Substitutions in a minibinder against a Nocardia BFN domain-containing protein

The starting design is a 75-residue minibinder with two helices and two strands, modelled against a BFN domain-containing protein from Nocardia.

Target sequence: MREVHVVGIRVSDEQAAGEEPKSRAVLMLREALGARRYVPVAIGNAEATAVVLEQEGVTPVEPLTHDLINNLLVALGHPLLEVQISDYRDGTFKSDLIFHGALRVPARVSDAVNVAMRARAPIYVDEQVLDEVALVERSETEG

Starting binder: RLHIRFKPKNDASERLAQIFAKAIRRLLKKIRNSGGLSDDEIADAFFDAIREAMRYARKNGVSNVDFEIDFDDDQ

Backbone model:
């Protein structure tokens, strides 16, 4: 497994003829060492916003859901140790939250990354997932 | 550090990115000082600002617009 960091969010519009534009958010992860490739992960708007808020150190008066999850884990004495992104199939990533005693809890990558950021826990991606989805450049263009 | 880019990069898109970086930073400040907003309400406000920025960029001749937020500042 290779460690990755959260390096940004890309937002683009998707518009079909006769429909309102829809925003599409992509979480950008990047290898910490080595080839420094990017892993793009499609995520929801709420999860993307939570990433940006944590990155910018913005804490609303009341905790957002991912803040609450991390606060609860800490309060119960079971802080997140790491996230592992272990598979990619049919456009879907498989990830797990890893705790003491080799306890694994499955989670969507978008949620796992948000909790990891708040916990300051490392994020790992399996090499076969990187080989399948990783991009050399941050913004690939067609053509 | 939050850096905003439009794609493709040119003089017009860089000026717009600076304007919207200020707008986004003001929104984040308002969120920090607010109470009682749900995750969805905050996300709606954030993405409304992004969509407005992308719409304005297209109106000013910046086509195929992606709005990029970079955290890795090359420290």
């Amino acid at each position: 497994m290779r460690e990755v960091h959260v390096v940004g969010i890309r937002v683009s519009d998707e518009q079909a003829a006769g429909e309102e534009p829809k925003s599409r958010a992509v979480l950008m992860l990047r290898e910490a060492l080595g080839a420094r490739r990017y892993v793009p992960v499609a995520i929801g708007n709420a999860e993307a916003t939570a990433v940006v808020l944590e990155q910018e150190g913005v804490t609303p008066v009341e905790p957002l859901t991912h803040d609450l999850i991390n606060n609860l884990l800490v309060a119960l004495g079971h802080p997140l140790l790491e996230v592992q992104i272990s598979d990619y199939r049919d456009g879907t990533f498989k990830s797990d939250l890893i705790f003491h005693g080799a306890l694994r809890v499955p989670a969507r990558v978008s949620d796992a990354v948000n909790v990891a950021m708040r916990a300051r826990a490392p994020i790992y991606v399996d090499e076969q997932v990187l080989d399948e989805v990783a991009l050399v450049e941050r913004s690939e263009t067609e053509g | 550090r939050l850096h905003i880019r439009f794609k493709p990069k040119n003089d017009a898109s860089e000026r717009l990115a600076q304007i919207f970086a200020k707008a986004i930073r003001r929104l984040l400040k308002k969120i920090r000082n607010s109470g009682g907003l749900s995750d969805d309400e905050i996300a709606d406000a954030f993405f409304d600002a992004i969509r407005e920025a992308m719409r304005y960029a297209r109106k000013n001749g910046v086509s195929n617009v992606d709005f990029e937020i970079d955290f890795d500042d090359d420290q």

The binder's second strand pairs with a target strand through backbone hydrogen bonds to V7, I9 and V11. Its second helix lies across target V11, A46, T49 and L64, while its first helix meets target L53, V58 and P60. Every structure and binding outcome here comes from computation, and none from measurement. Each mutant carries substitutions in the binder and is compared with the reference, the best design so far.

1. L28F/F71M is predicted to be tolerated, leaving the starting design as the reference. In the first helix, F28 extends leucine's contact with target E56 to V52, L53 and V58. On the second strand, M71 keeps the backbone bond to target V7 and most of phenylalanine's contacts, including V51 and V52, but loses V6. A flexible hydrophobic side chain can apparently stand in for the ring.

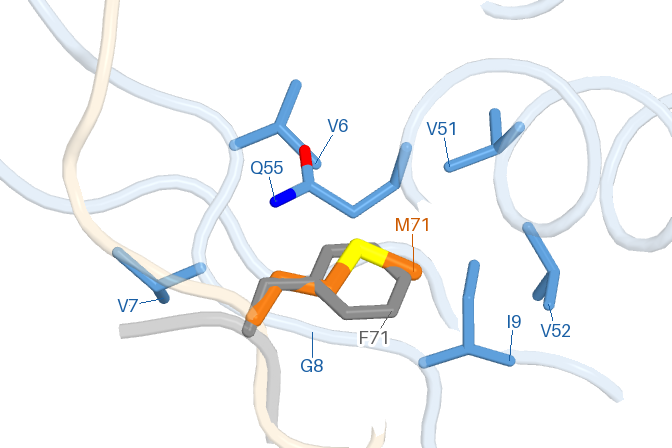
F71M beside target V6, V7, V51, V52 and Q55, with the old side chain gray, the new one orange and target residues blue. The close-ups each come from a single predicted structure, whose polar contacts are dashed; the description keeps to bonds found in a majority of the models.

2. L2H/D70W is predicted to impair binding and is set aside. In the first strand, L2 rests against target E56 and bonds to it through the backbone, whereas H2 hydrogen-bonds to Q55. W70 touches target V7, Y38 and R138 but cannot retain aspartate's salt bridge to R138. The added surface may be poor compensation for that charge pair, although H2 could also be responsible.

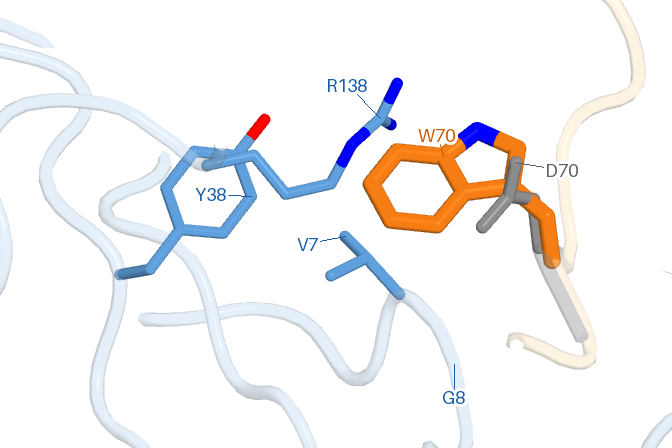
D70W with target V7, G8, Y38 and R138.

3. R32Y/M54T is predicted to impair binding severely, so neither substitution is kept. R32 in the first helix leans on target V58, while Y32 finds no lasting partner. In the second helix, M54 spans target V11, S12 and D13, but the shorter T54 reaches only D13. Binder F47 also loses target A25 and A48, suggesting that the loosening spreads along this helix.

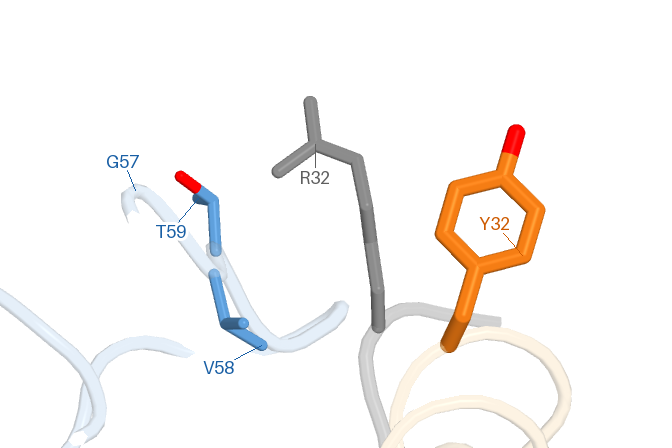
R32Y near target G57, V58 and T59.

4. For I31Y/R32E, predicted binding is essentially unchanged, and the reference stays. I31 sits against target L53, V58 and P60, which the larger tyrosine only grazes. E32 keeps the contact with target V58 despite the reversed charge, so a positive charge seems unnecessary here. A new contact between binder I69 and target I9 may offset the looser fit.

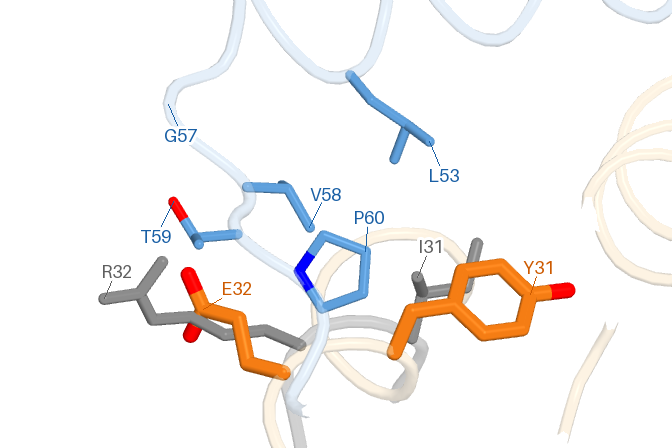
I31Y/R32E with target L53, V58, T59 and P60.

5. L2H/F71H is predicted to be highly damaging and is discarded. H2 still touches target E56 but loses the backbone bond. H71 preserves strand pairing with target V7, yet turns toward Q55 and gives up the side-chain contacts with V6, V7, G8, V51 and V52. Since methionine is accepted at this position, a polar ring probably suits the valine-rich patch poorly, though L2H may share the cost.

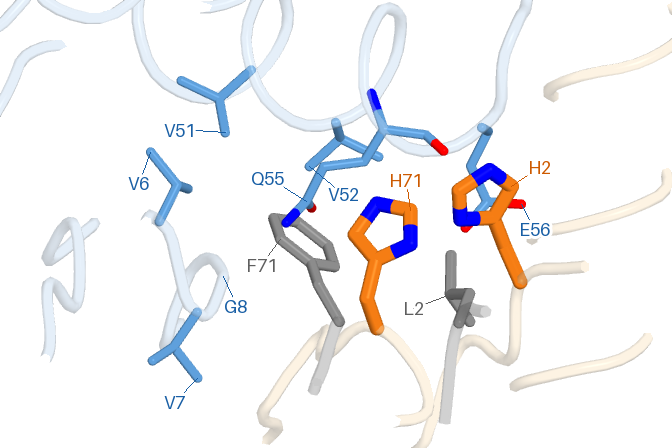
L2H/F71H among target V6, V7, V51, V52, Q55 and E56.

6. F47Y/F71N is also predicted to impair binding greatly and is dropped. In the reference, F47 of the second helix nestles among target V11, S23, A25, N45 and A48, and F71 covers the valine patch. The mutant cannot be placed reliably, so its contacts are unknown. Both substitutions bring polar groups to largely nonpolar sites, where shedding water could be costly.

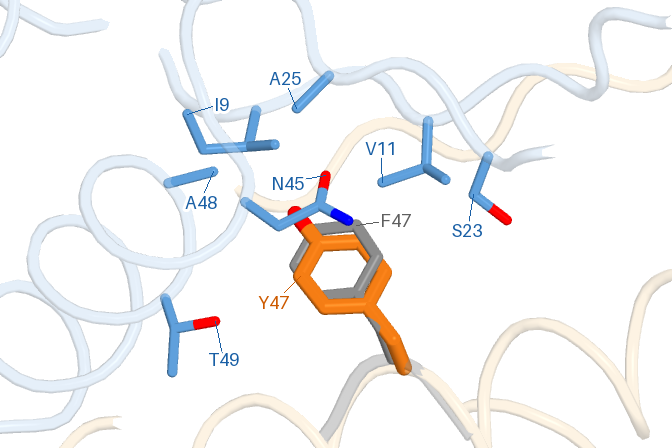
F47Y with target V11, S23, A25, N45 and A48.

7. L28I/D72A is predicted to be neutral and is not carried forward. I28 retains the contact with target E56 and adds L53 and V58. Loop position 72 has no persistent partner as either aspartate or alanine. As with phenylalanine, broader contact from binder position 28 brings no evident gain.

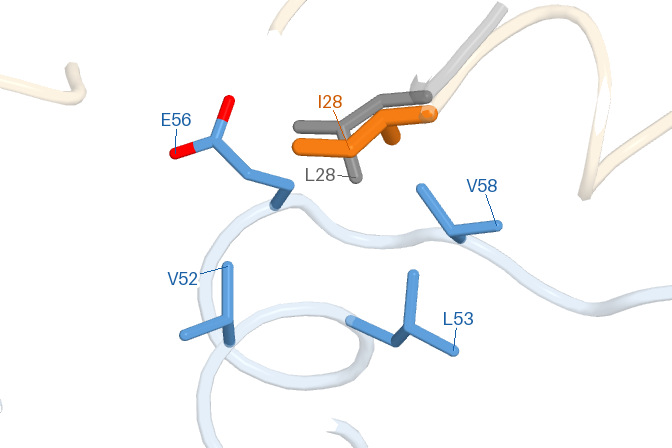
L28I beside target V52, L53, E56 and V58.

8. R1G/F67V is predicted to improve binding and becomes the reference. The terminal R1 only brushes target Q55 and E56, and G1 brushes just E56. On the second strand, V67 keeps the backbone bond to target V11, while binder L2 gains contact with target V52. Valine's preference for strands may steady the pairing, but these small contact changes do not clearly explain the gain.

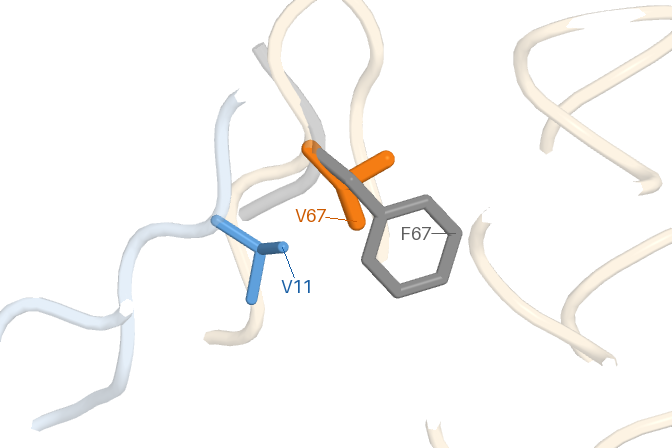
F67V opposite target V11.

9. With L2R/F47L, binding is predicted to be strongly impaired, and the reference is retained. The mutant has no dependable modelled placement. Arginine puts a charge where L2 meets target V52 and E56, and leucine removes the ring lying between target V11, A25 and A48. Together with the F47Y mutant, this suggests that the site needs phenylalanine's shape as well as its hydrophobicity, although neither substitution is tested alone.

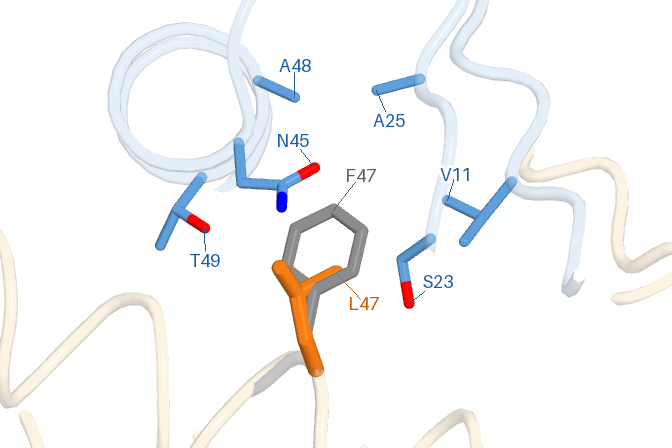
F47L among target V11, S23, A25, N45 and A48.

10. R5D/R32L is predicted to be damaging and is not kept. D5 removes a like-charge approach between the first strand and target R138, but forms no steady interaction in its place. L32 adds target L53 and P60 to the V58 contact and makes a backbone bond to V61. Meanwhile, binder L2 loses target V52, L28 trades E56 for L53, and I31 loses L53. A locally attractive fit may thus displace existing contacts.

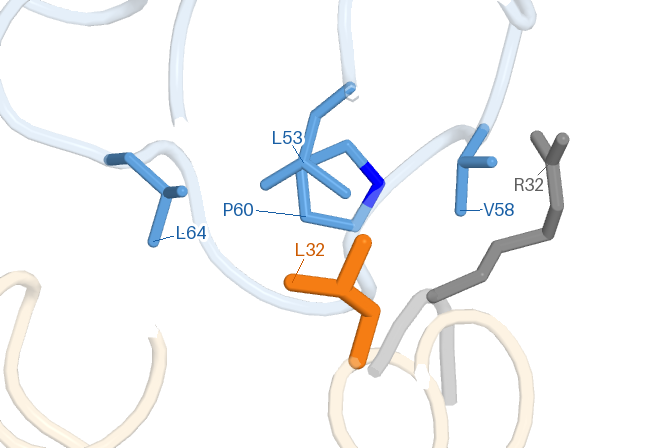
R32L with target L53, V58, P60 and L64, the old binder overlaid on the new pose.

11. D39V/A43S is predicted to impair binding sharply, and the reference stands. D39, early in the second helix, hydrogen-bonds to both the side chain and backbone of target T65. Valine can make neither bond and keeps only the L64 contact. S43 gains a hydrogen bond to target T49 but loses alanine's contact with A46, and binder S34 loses its backbone bond to target V61. Removing the polar anchor at 39 is a plausible cause.

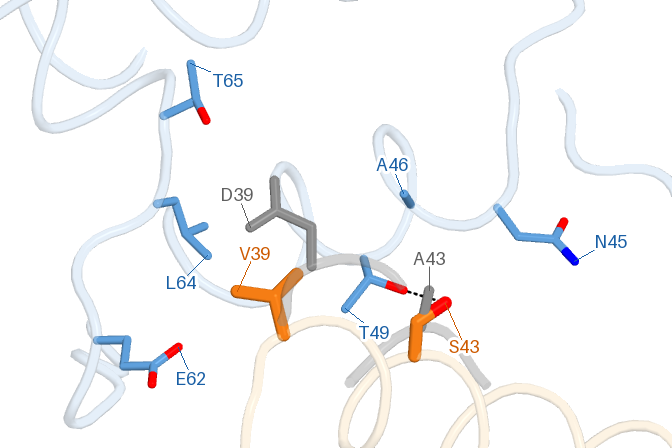
D39V/A43S with target A46, T49, L64 and T65.

12. I31F/D39E is predicted to be tolerated, without displacing the reference. E39 preserves both kinds of hydrogen bond to target T65 and still touches L64, supporting the idea that a carboxylate matters more here than side-chain length. F31, like tyrosine before it, merely skims target L53 and V58, where isoleucine sits closely.

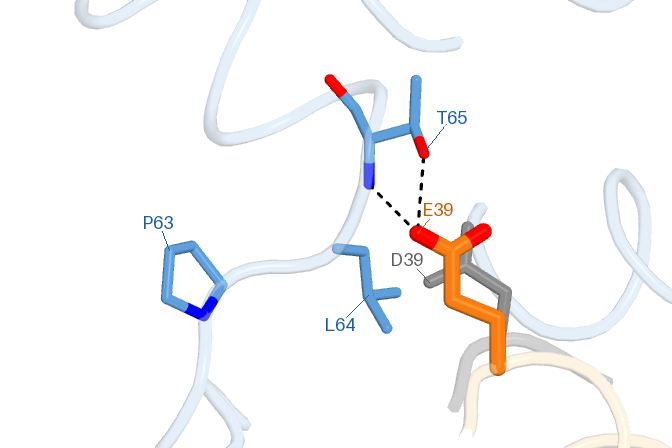
D39E beside target P63, L64 and T65.

13. The mutant A43E/D70Q is predicted to impair binding and is set aside. E43 meets target N45 and A46 but no longer T49, perhaps because a long, charged side chain fits poorly between the helices. Q70 remains against target R138 without the salt bridge. That loss is shared with the D70W mutant, which points tentatively to a preference for an acid.

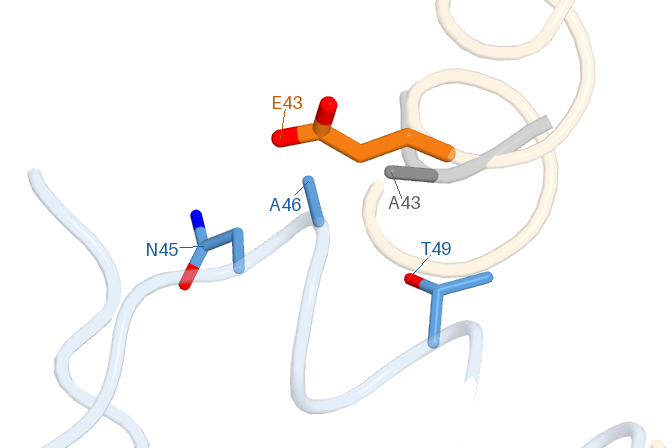
A43E with target N45, A46 and T49.

14. F6L/D66S is predicted to be advantageous, and both substitutions enter the reference. Loop position 6 makes no regular target contact before or after, and S66 on the second strand touches target S12 just as aspartate does. The contacts leave the gain unexplained, though an effect on the binder's own fold is possible.

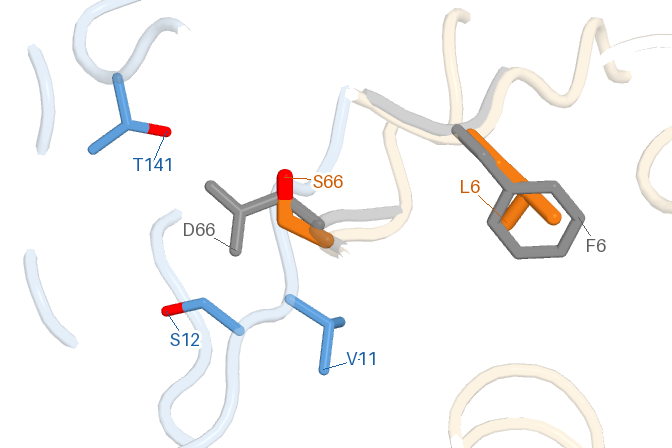
F6L/D66S with target V11, S12 and T141.

15. L2F/V65T/E68D is predicted to improve binding, making it the new reference. Binder V65, in the loop before the second strand, has no stable partner, whereas T65 forms a backbone bond with target D13. The shorter D68 keeps the salt bridge to target R10, although binder D70 loses its own bridge to that arginine. F2 retains target E56 but not V52, and binder G1 gains a backbone bond to E56. Extended strand pairing is a plausible benefit, but no substitution can be credited individually.

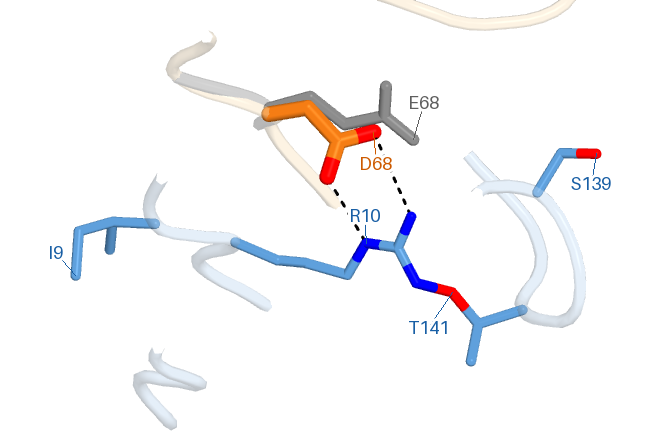
E68D with target I9, R10, S139 and T141.

16. R58A/D74N/Q75R leaves predicted binding about the same and is not adopted. A58 removes the second helix's salt bridge to target D13. In the tail, previously almost detached, N74 grazes target Q55 and R75 settles against H5. Either the salt bridge contributes little or the tail compensates for it.

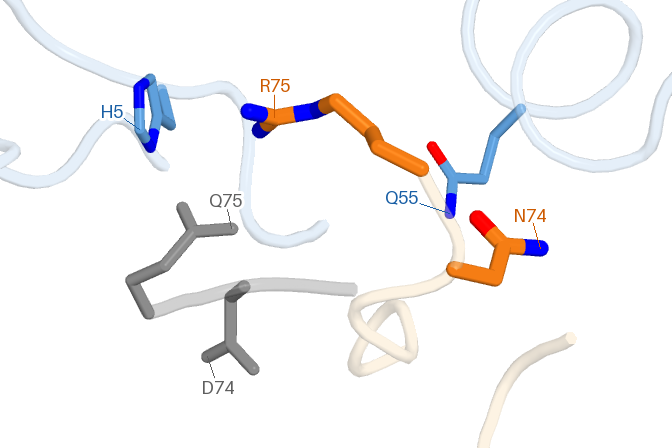
D74N/Q75R near target H5 and Q55, the old binder overlaid on the new pose.

17. A43S/F46I/S66E is predicted to be tolerated, and the reference is unchanged. S43 keeps the contact with target A46 and hydrogen-bonds to T49 and the backbone of N45 and A46. E66 adds a salt bridge to target R10. In the second helix, however, I46 only skims target T49 and L53, where phenylalanine lies firmly against T49 and V52. The polar gains may balance that loss. Serine's acceptance here also makes D39V the likelier source of the damage in mutant 11.

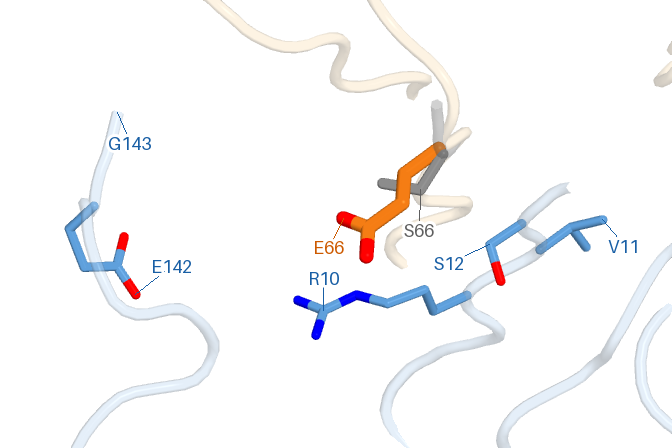
S66E with target R10, V11 and S12.

18. F46R/M54F is predicted to be severely damaging and is discarded. No trustworthy arrangement of the complex emerges. Arginine brings a charge to the site against target T49 and V52, while a rigid ring replaces the flexible methionine beside target D13. Either could disturb the second helix, and their effects cannot be separated.

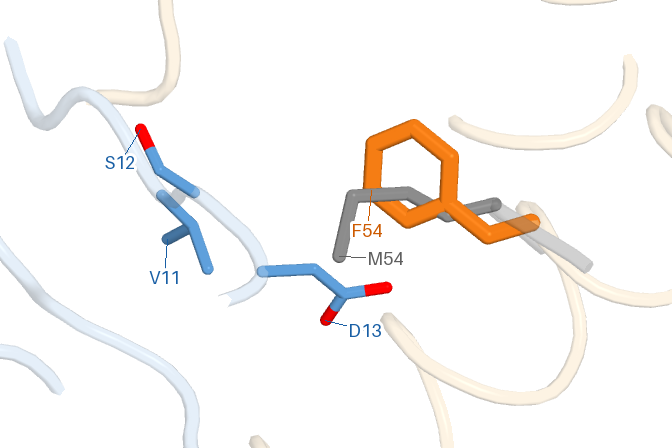
M54F near target V11, S12 and D13, the mutant overlaid on the earlier design's pose.

The best design is mutant 15, which carries R1G/L2F/F6L/V65T/D66S/F67V/E68D. It is predicted to bind far better than the starting design, and its interface is modelled with confidence.

Final binder: GFHIRLKPKNDASERLAQIFAKAIRRLLKKIRNSGGLSDDEIADAFFDAIREAMRYARKNGVSNTSVDIDFDDDQ

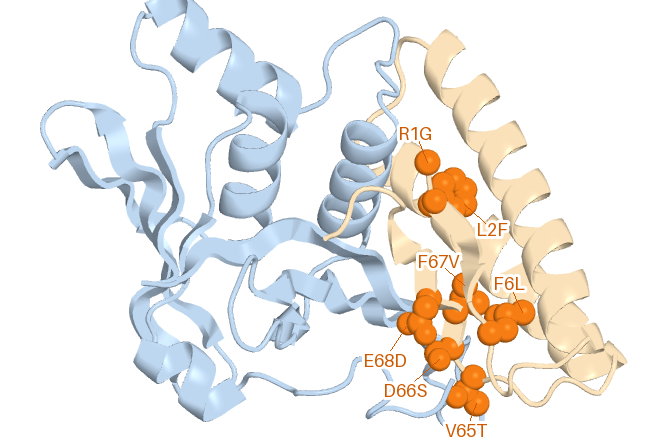
The final complex, with the target pale blue, the binder pale orange and side chains that differ from the start as orange spheres.

For this target, the predictions favor a binder strand paired with target V7, I9 and V11, with a further backbone bond to D13. Each improving mutant places a smaller or similarly sized side chain within binder positions 65 to 68, though always alongside a substitution near the N-terminus. Acids at binder positions 68 and 70 complement target R10 and R138, and aspartate or glutamate at 39 anchors the second helix to target T65.

The favored hydrophobic contacts are phenylalanine at binder position 47, against target V11, A25 and A48, and phenylalanine or methionine at 71, against target V51 and V52. Position 46 appears to suit a nonpolar side chain, 43 a small one, and 54 its original methionine. Positions 28 and 31 accept several hydrophobic or aromatic shapes without clear benefit.

Because the substitutions come in combinations, the cautions are inferences. The predictions argue against polar or charged residues at binder positions 2, 46 and 71, replacement of F47 or M54, a long acid at 43, and loss of the carboxylate at 39 or 70. They favor preserving these anchors over simply adding contacts.